The target was the bacterial small ribosomal subunit protein uS15, which binds ribosomal RNA. The site, approached here by a nanobody, comprised parts of the target's helices and the loop at its C-terminus. All structures and changes in binding were predicted by computer, and none was measured at the bench.

Target sequence: MPILKERKWELIRSFQHHDKDTGSPEVQIAILTERINKLTEHMKQNKKDLHSRRGLIAMVNKRKALLDYLKRKNYQKYLEVSEKLNLRVKN

Starting nanobody: QVQLVESGGGLVQAGGSLRLSCAASGFTFSSEFMRWYRQAPGKEREWVAAIKSDGSETYYADSVKGRFTISRDNAKNTVYLQMNSLKPEDTAVYYCNVVLEASPFYDAAYWGQGTQVTVSA

Numbering runs sequentially along each chain and follows no antibody scheme. At the start, binder E32 and R35 formed salt bridges with target R88 and E83, respectively, while CDR3 lay along target N86 to R88 and reached toward I57. Each mutant was built on, and compared with, the incumbent, the best design up to that point.

The first mutant, L100Y in CDR3, ranked level with the starting design. Both leucine and tyrosine only grazed target R88. Neighboring binder E101 gained a salt bridge to that arginine, to no net benefit, and the mutation was dropped.

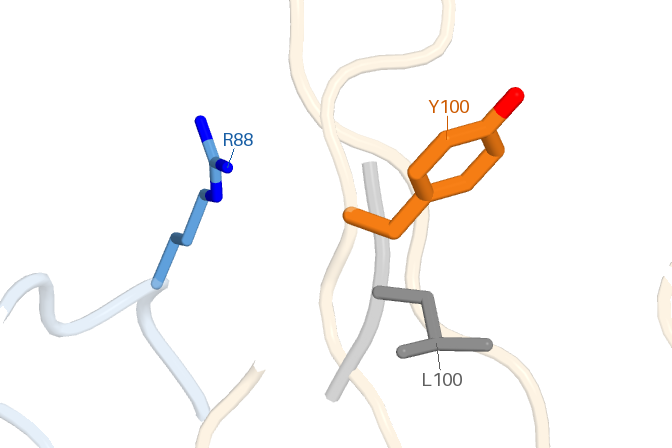
L100Y near target R88, with the old side chain gray, the new one orange and target residues blue. In every panel, a dashed line is a polar contact in that particular model; a bond that most other predictions lack is treated as absent in the text.

Y106D, also in CDR3, was predicted to be tolerated but was not kept. Tyrosine had rested against target T40 and hydrogen-bonded to K44, whereas aspartate merely brushed N37. The lost contacts apparently contributed little.

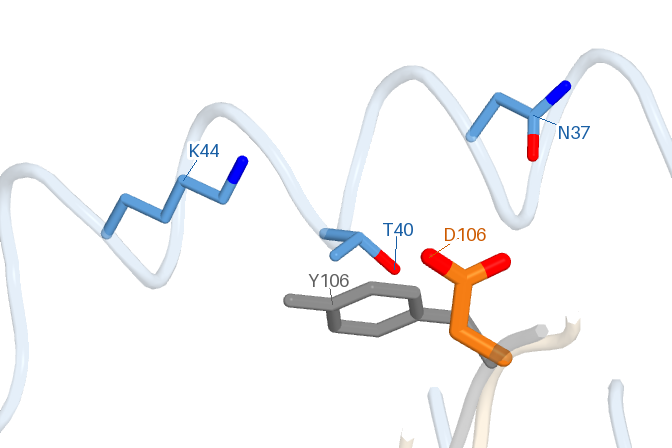
Y106D with target N37, T40 and K44.

Combining F33P in CDR1 with L100Y had a negative predicted effect. The F33 ring had covered target V89, and the mutant could not be placed reliably. Since L100Y alone was neutral, suspicion fell on proline, which offers less reach and constrains the backbone.

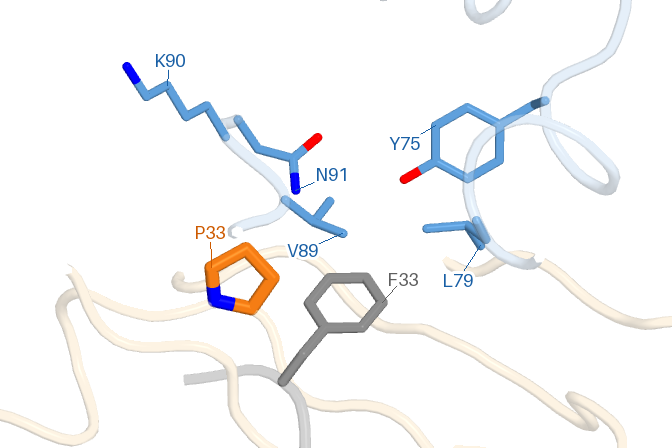
F33P with target residues including V89, K90 and N91.

The CDR3 pair N97I and L100Q underperformed in silico, leaving the binding geometry uncertain. The original residues had made only marginal contact with target N86 and R88, respectively, so those contacts did not explain the loss.

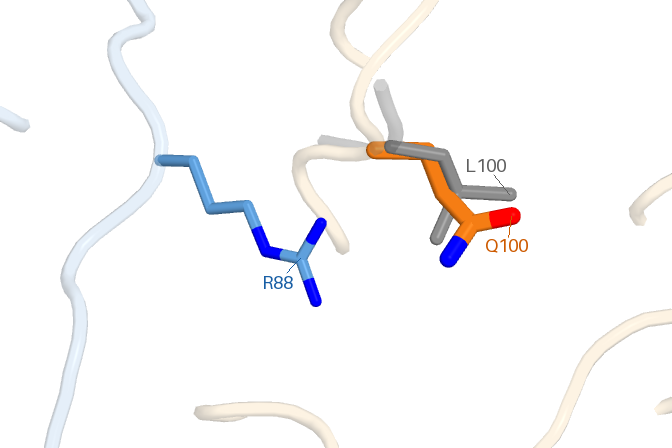
L100Q beside target R88.

K52Y in CDR2, together with V99W and L100Y, ranked worse and gave no dependable complex. Binder K52 had only skimmed target N91, but V99 had nestled against N86, L87 and R88. Tryptophan may have been too large for that space, although it was not tested alone.

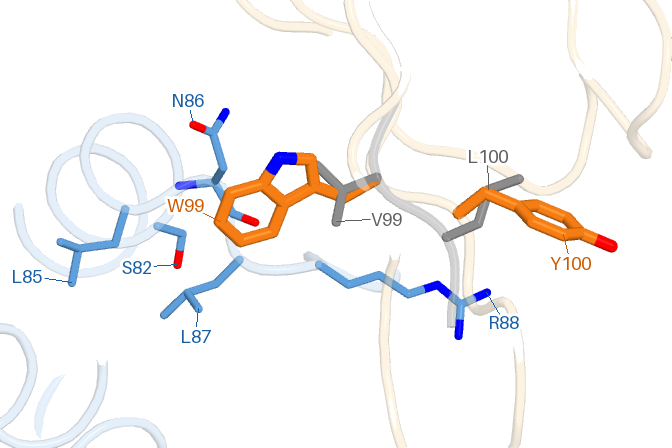
V99W and L100Y laid onto the earlier design's pose, near target N86, L87 and R88.

F33I was predicted to be damaging. With the phenyl ring over target V89 replaced, the binder no longer settled into a clear position. Hydrophobicity alone was evidently insufficient, perhaps because isoleucine is shorter and branches close to the backbone.

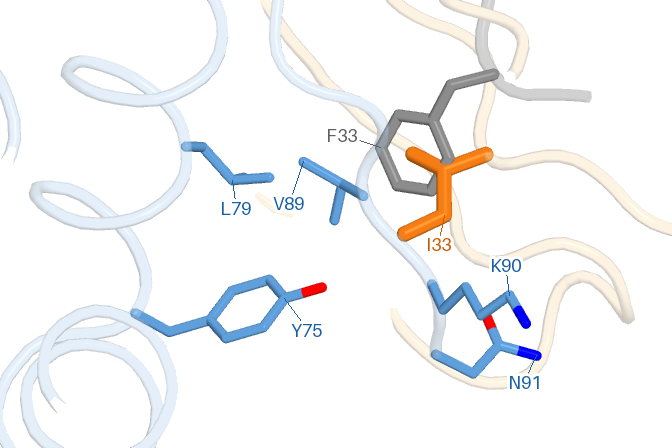
F33I with target residues including L79, V89 and N91.

F105Y in CDR3 outperformed the incumbent in silico and replaced it. Tyrosine preserved the ring's contact with the hydrophobic target residues L56 and I57. Elsewhere, binder V99 gained a backbone hydrogen bond to target R88, while binder D107 lost its bond to the R88 backbone. The added hydroxyl had no evident partner, so the benefit may have come from a small shift of the loop.

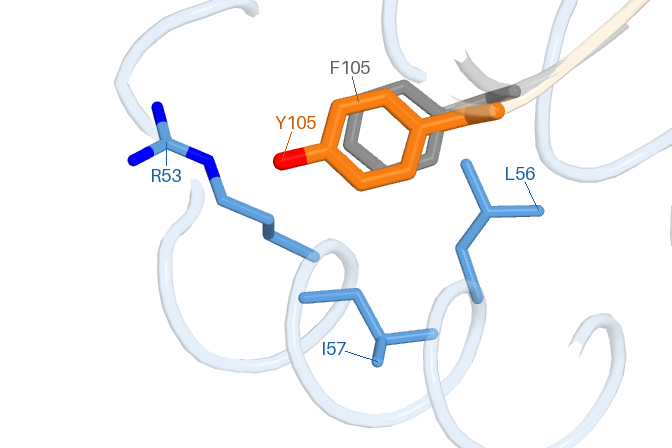
F105Y with target R53, L56 and I57.

The predicted effect of A50K in CDR2 with A109S in CDR3 was positive, and both were carried forward. Each alanine had scarcely reached the target. Lysine now formed a salt bridge with target E83, and serine a hydrogen bond with target N86. Binder W47 also gained contact with target L79, while binder R35 fitted less closely against E83. Both mutations supplied a complementary polar partner, and their contributions could not be separated.

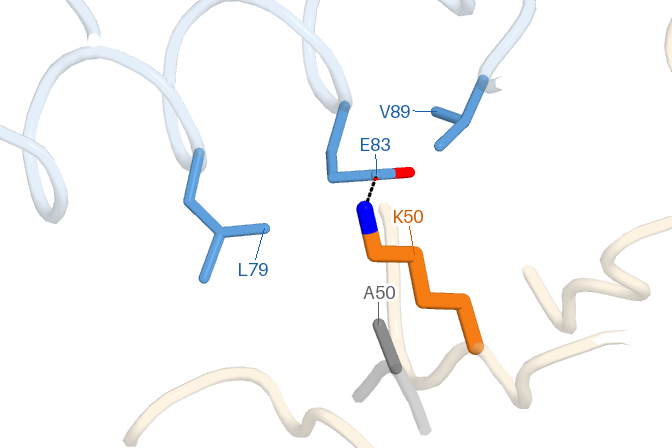
A50K with target L79, E83 and V89.

F33R with E57S in CDR2 ranked worse. Arginine retained phenylalanine's contacts with target V89 and N91 and added a hydrogen bond to the N91 backbone, while binder position 57 had no stable contact in either form. The contacts offered no explanation, though the added positive charge may have been unfavorable near binder R35 and K50.

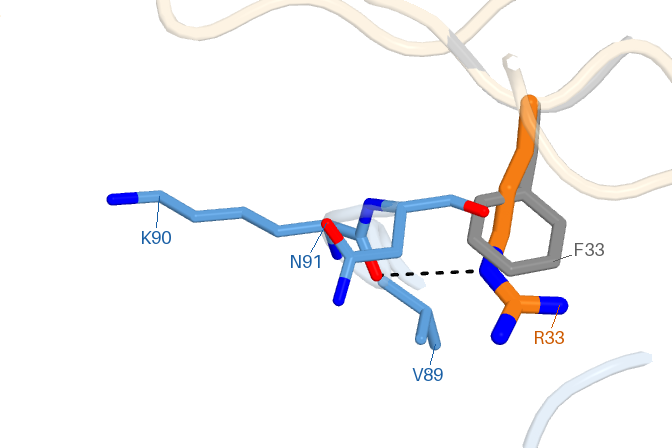
F33R with target V89, K90 and N91.

S109T underperformed in silico. Serine's hydrogen bond to target N86 gave way to a glancing contact. Threonine also carries a hydroxyl, but its extra methyl group probably hindered the required orientation.

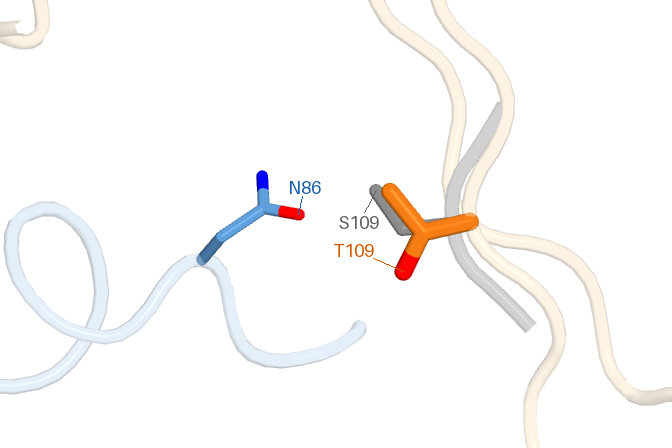
S109T beside target N86.

For D107N with S109N, the predicted effect was strongly negative, and no credible arrangement of the complex emerged. Binder D107 had lain against target R88, and S109 had bonded to N86. Either the loss of charge at 107 or the added bulk at 109 could have been responsible.

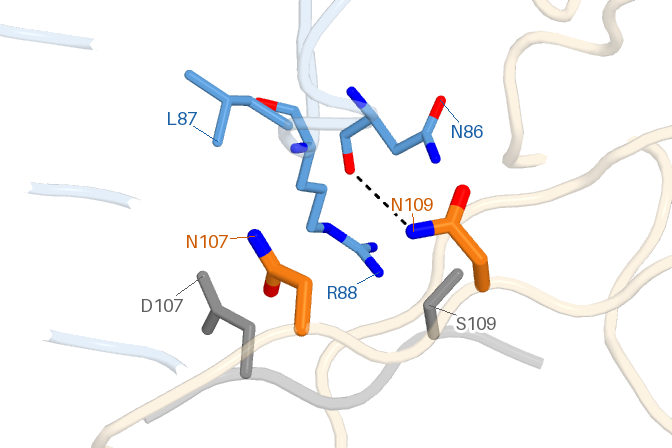
S109N and D107N with target N86, L87 and R88.

A CDR3 mutant carrying E101Y, Y105F and Y106E ranked far worse, with its placement unresolved. In the incumbent, E101 had grazed target R88, Y105 had leaned on R53 and I57, and Y106 on T40 and K44. Reversing the earlier F105Y gain plausibly contributed, but no single cause was isolated.

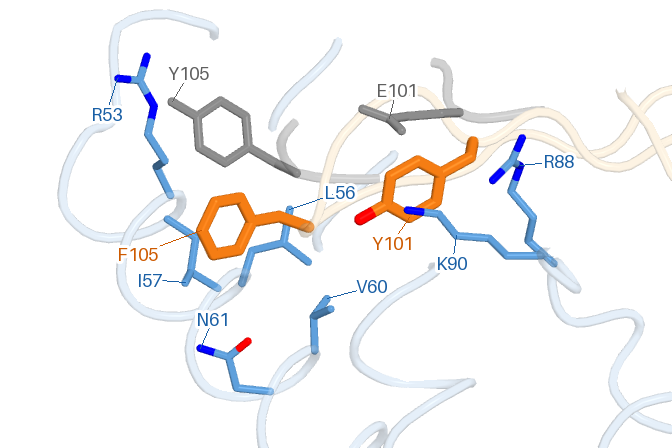
E101Y and Y105F laid onto the earlier design's pose, with target residues including R53, I57 and R88.

S31T in CDR1, combined with V99Y and Y106F, was predicted to be severely damaging and yielded no trustworthy model. Binder S31 had made a backbone hydrogen bond to target N91, and Y106 had touched T40 and K44. V99 had fitted against target N86 and R88, bonding to the latter through the backbone. This second loss involving an aromatic residue at 99 suggested, without proving, that space there was limited.

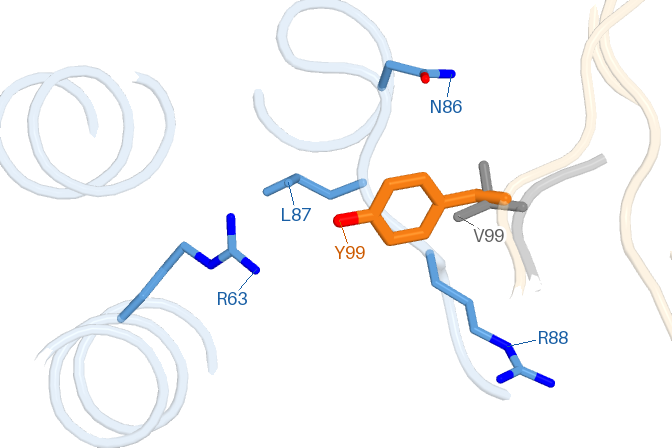
V99Y with target R63, N86, L87 and R88.

S109D alone underperformed by a wide margin in silico. Where serine had bonded to target N86, aspartate left the binder without a well-defined position. Together with the threonine and asparagine mutants, this suggested little room for anything larger than serine, and charge may have added a further cost.

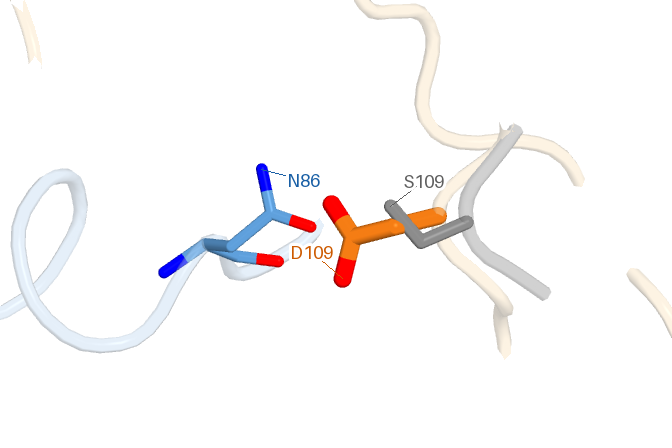
S109D laid onto the earlier design's pose, beside target N86.

The combination of F33R, K50A and the CDR3 mutation P104A was predicted to be advantageous and became the incumbent. Alanine at 50 gave up the salt bridge to target E83, and R33 formed one instead while keeping phenylalanine's contact with V89. Position 104 had no lasting target contact before or after. Binder S53 gained a backbone hydrogen bond with target N91, whereas W47 lost contact with target L79, and Y106 with T40 and K44. Binder E44 also came close to the like-charged target E10.

F33R had ranked worse in a mutant that retained K50, so the two basic residues may have competed for E83. That remained an inference, because the mutants also differed at positions 57 and 104.

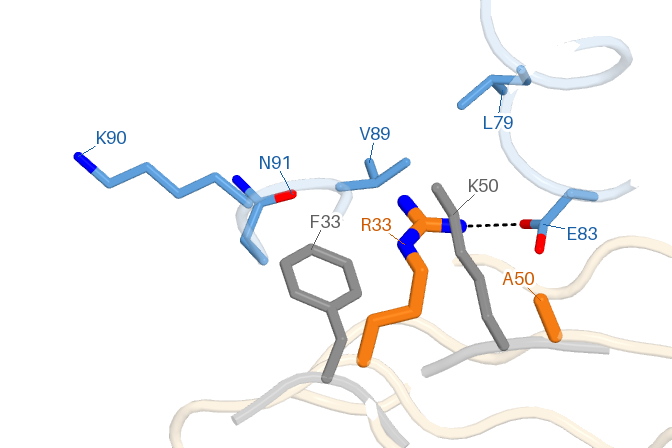
F33R and K50A with target residues including E83, V89 and N91.

S103G in CDR3 left the ranking essentially unchanged and was not adopted. Neither residue engaged the target steadily, consistent with a position outside the interface.

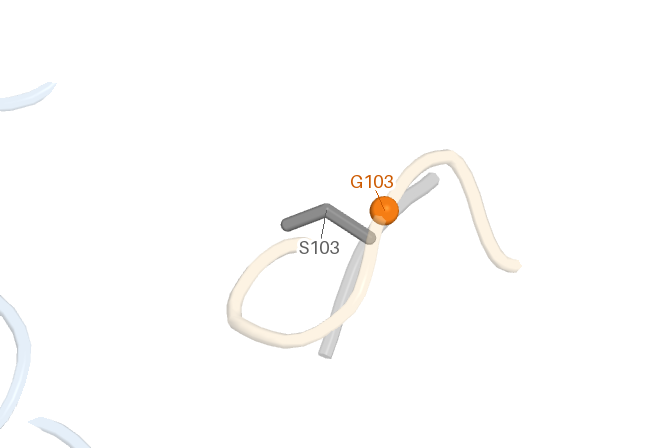
S103G, with no target residue close enough to be drawn.

D107N alone was predicted to be tolerated, and the incumbent stood. Asparagine lay against target R88 as aspartate had, so the charge appeared dispensable. This pointed to S109N as the likelier cause of the earlier double mutant's loss, although the background had since changed.

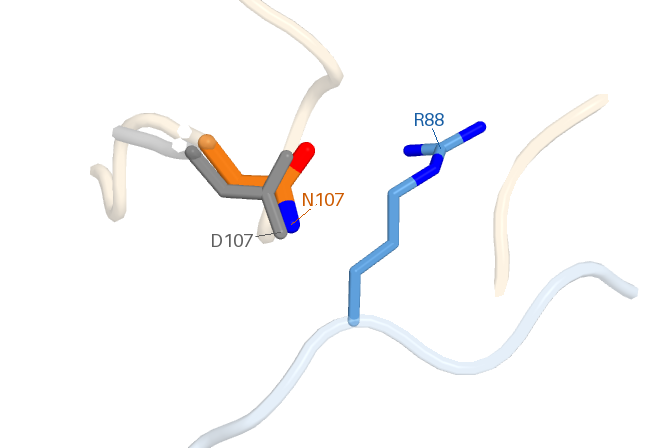
D107N beside target R88.

The best design overall carried F33R, P104A, F105Y and A109S, with position 50 restored to alanine. It ranked far better than the start, and its predicted interface was of moderate confidence.

Final nanobody: QVQLVESGGGLVQAGGSLRLSCAASGFTFSSERMRWYRQAPGKEREWVAAIKSDGSETYYADSVKGRFTISRDNAKNTVYLQMNSLKPEDTAVYYCNVVLEASAYYDASYWGQGTQVTVSA

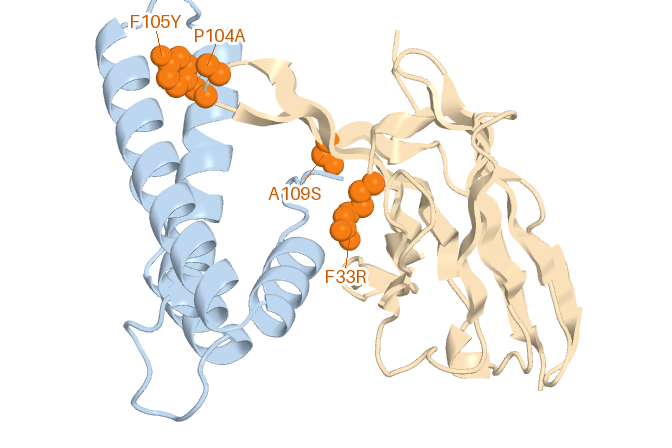
The final complex, with the target pale blue, the binder pale orange and the side chains that differ from the start as orange spheres.

The predictions favored a binder built around target E83 and the loop from N86 to N91. E83 was best served by arginines at binder positions 33 and 35, with alanine at 50, and R33 also covered V89. Target N86 suited hydrogen bonds from binder Y37, N97 and a small serine at 109. Target R88 paired with acidic E32 and lay against a compact valine at 99, while N91 met the backbone of binder S53. On the helical surface, I57 was matched by an aromatic ring at 105, preferably tyrosine. Positions 100, 103, 106 and 107 each accepted a substitution with little predicted effect. The predictions argued against isoleucine or proline at 33 and anything larger than serine at 109 and, less conclusively, against aromatic bulk at 99 or basic residues at both 33 and 50.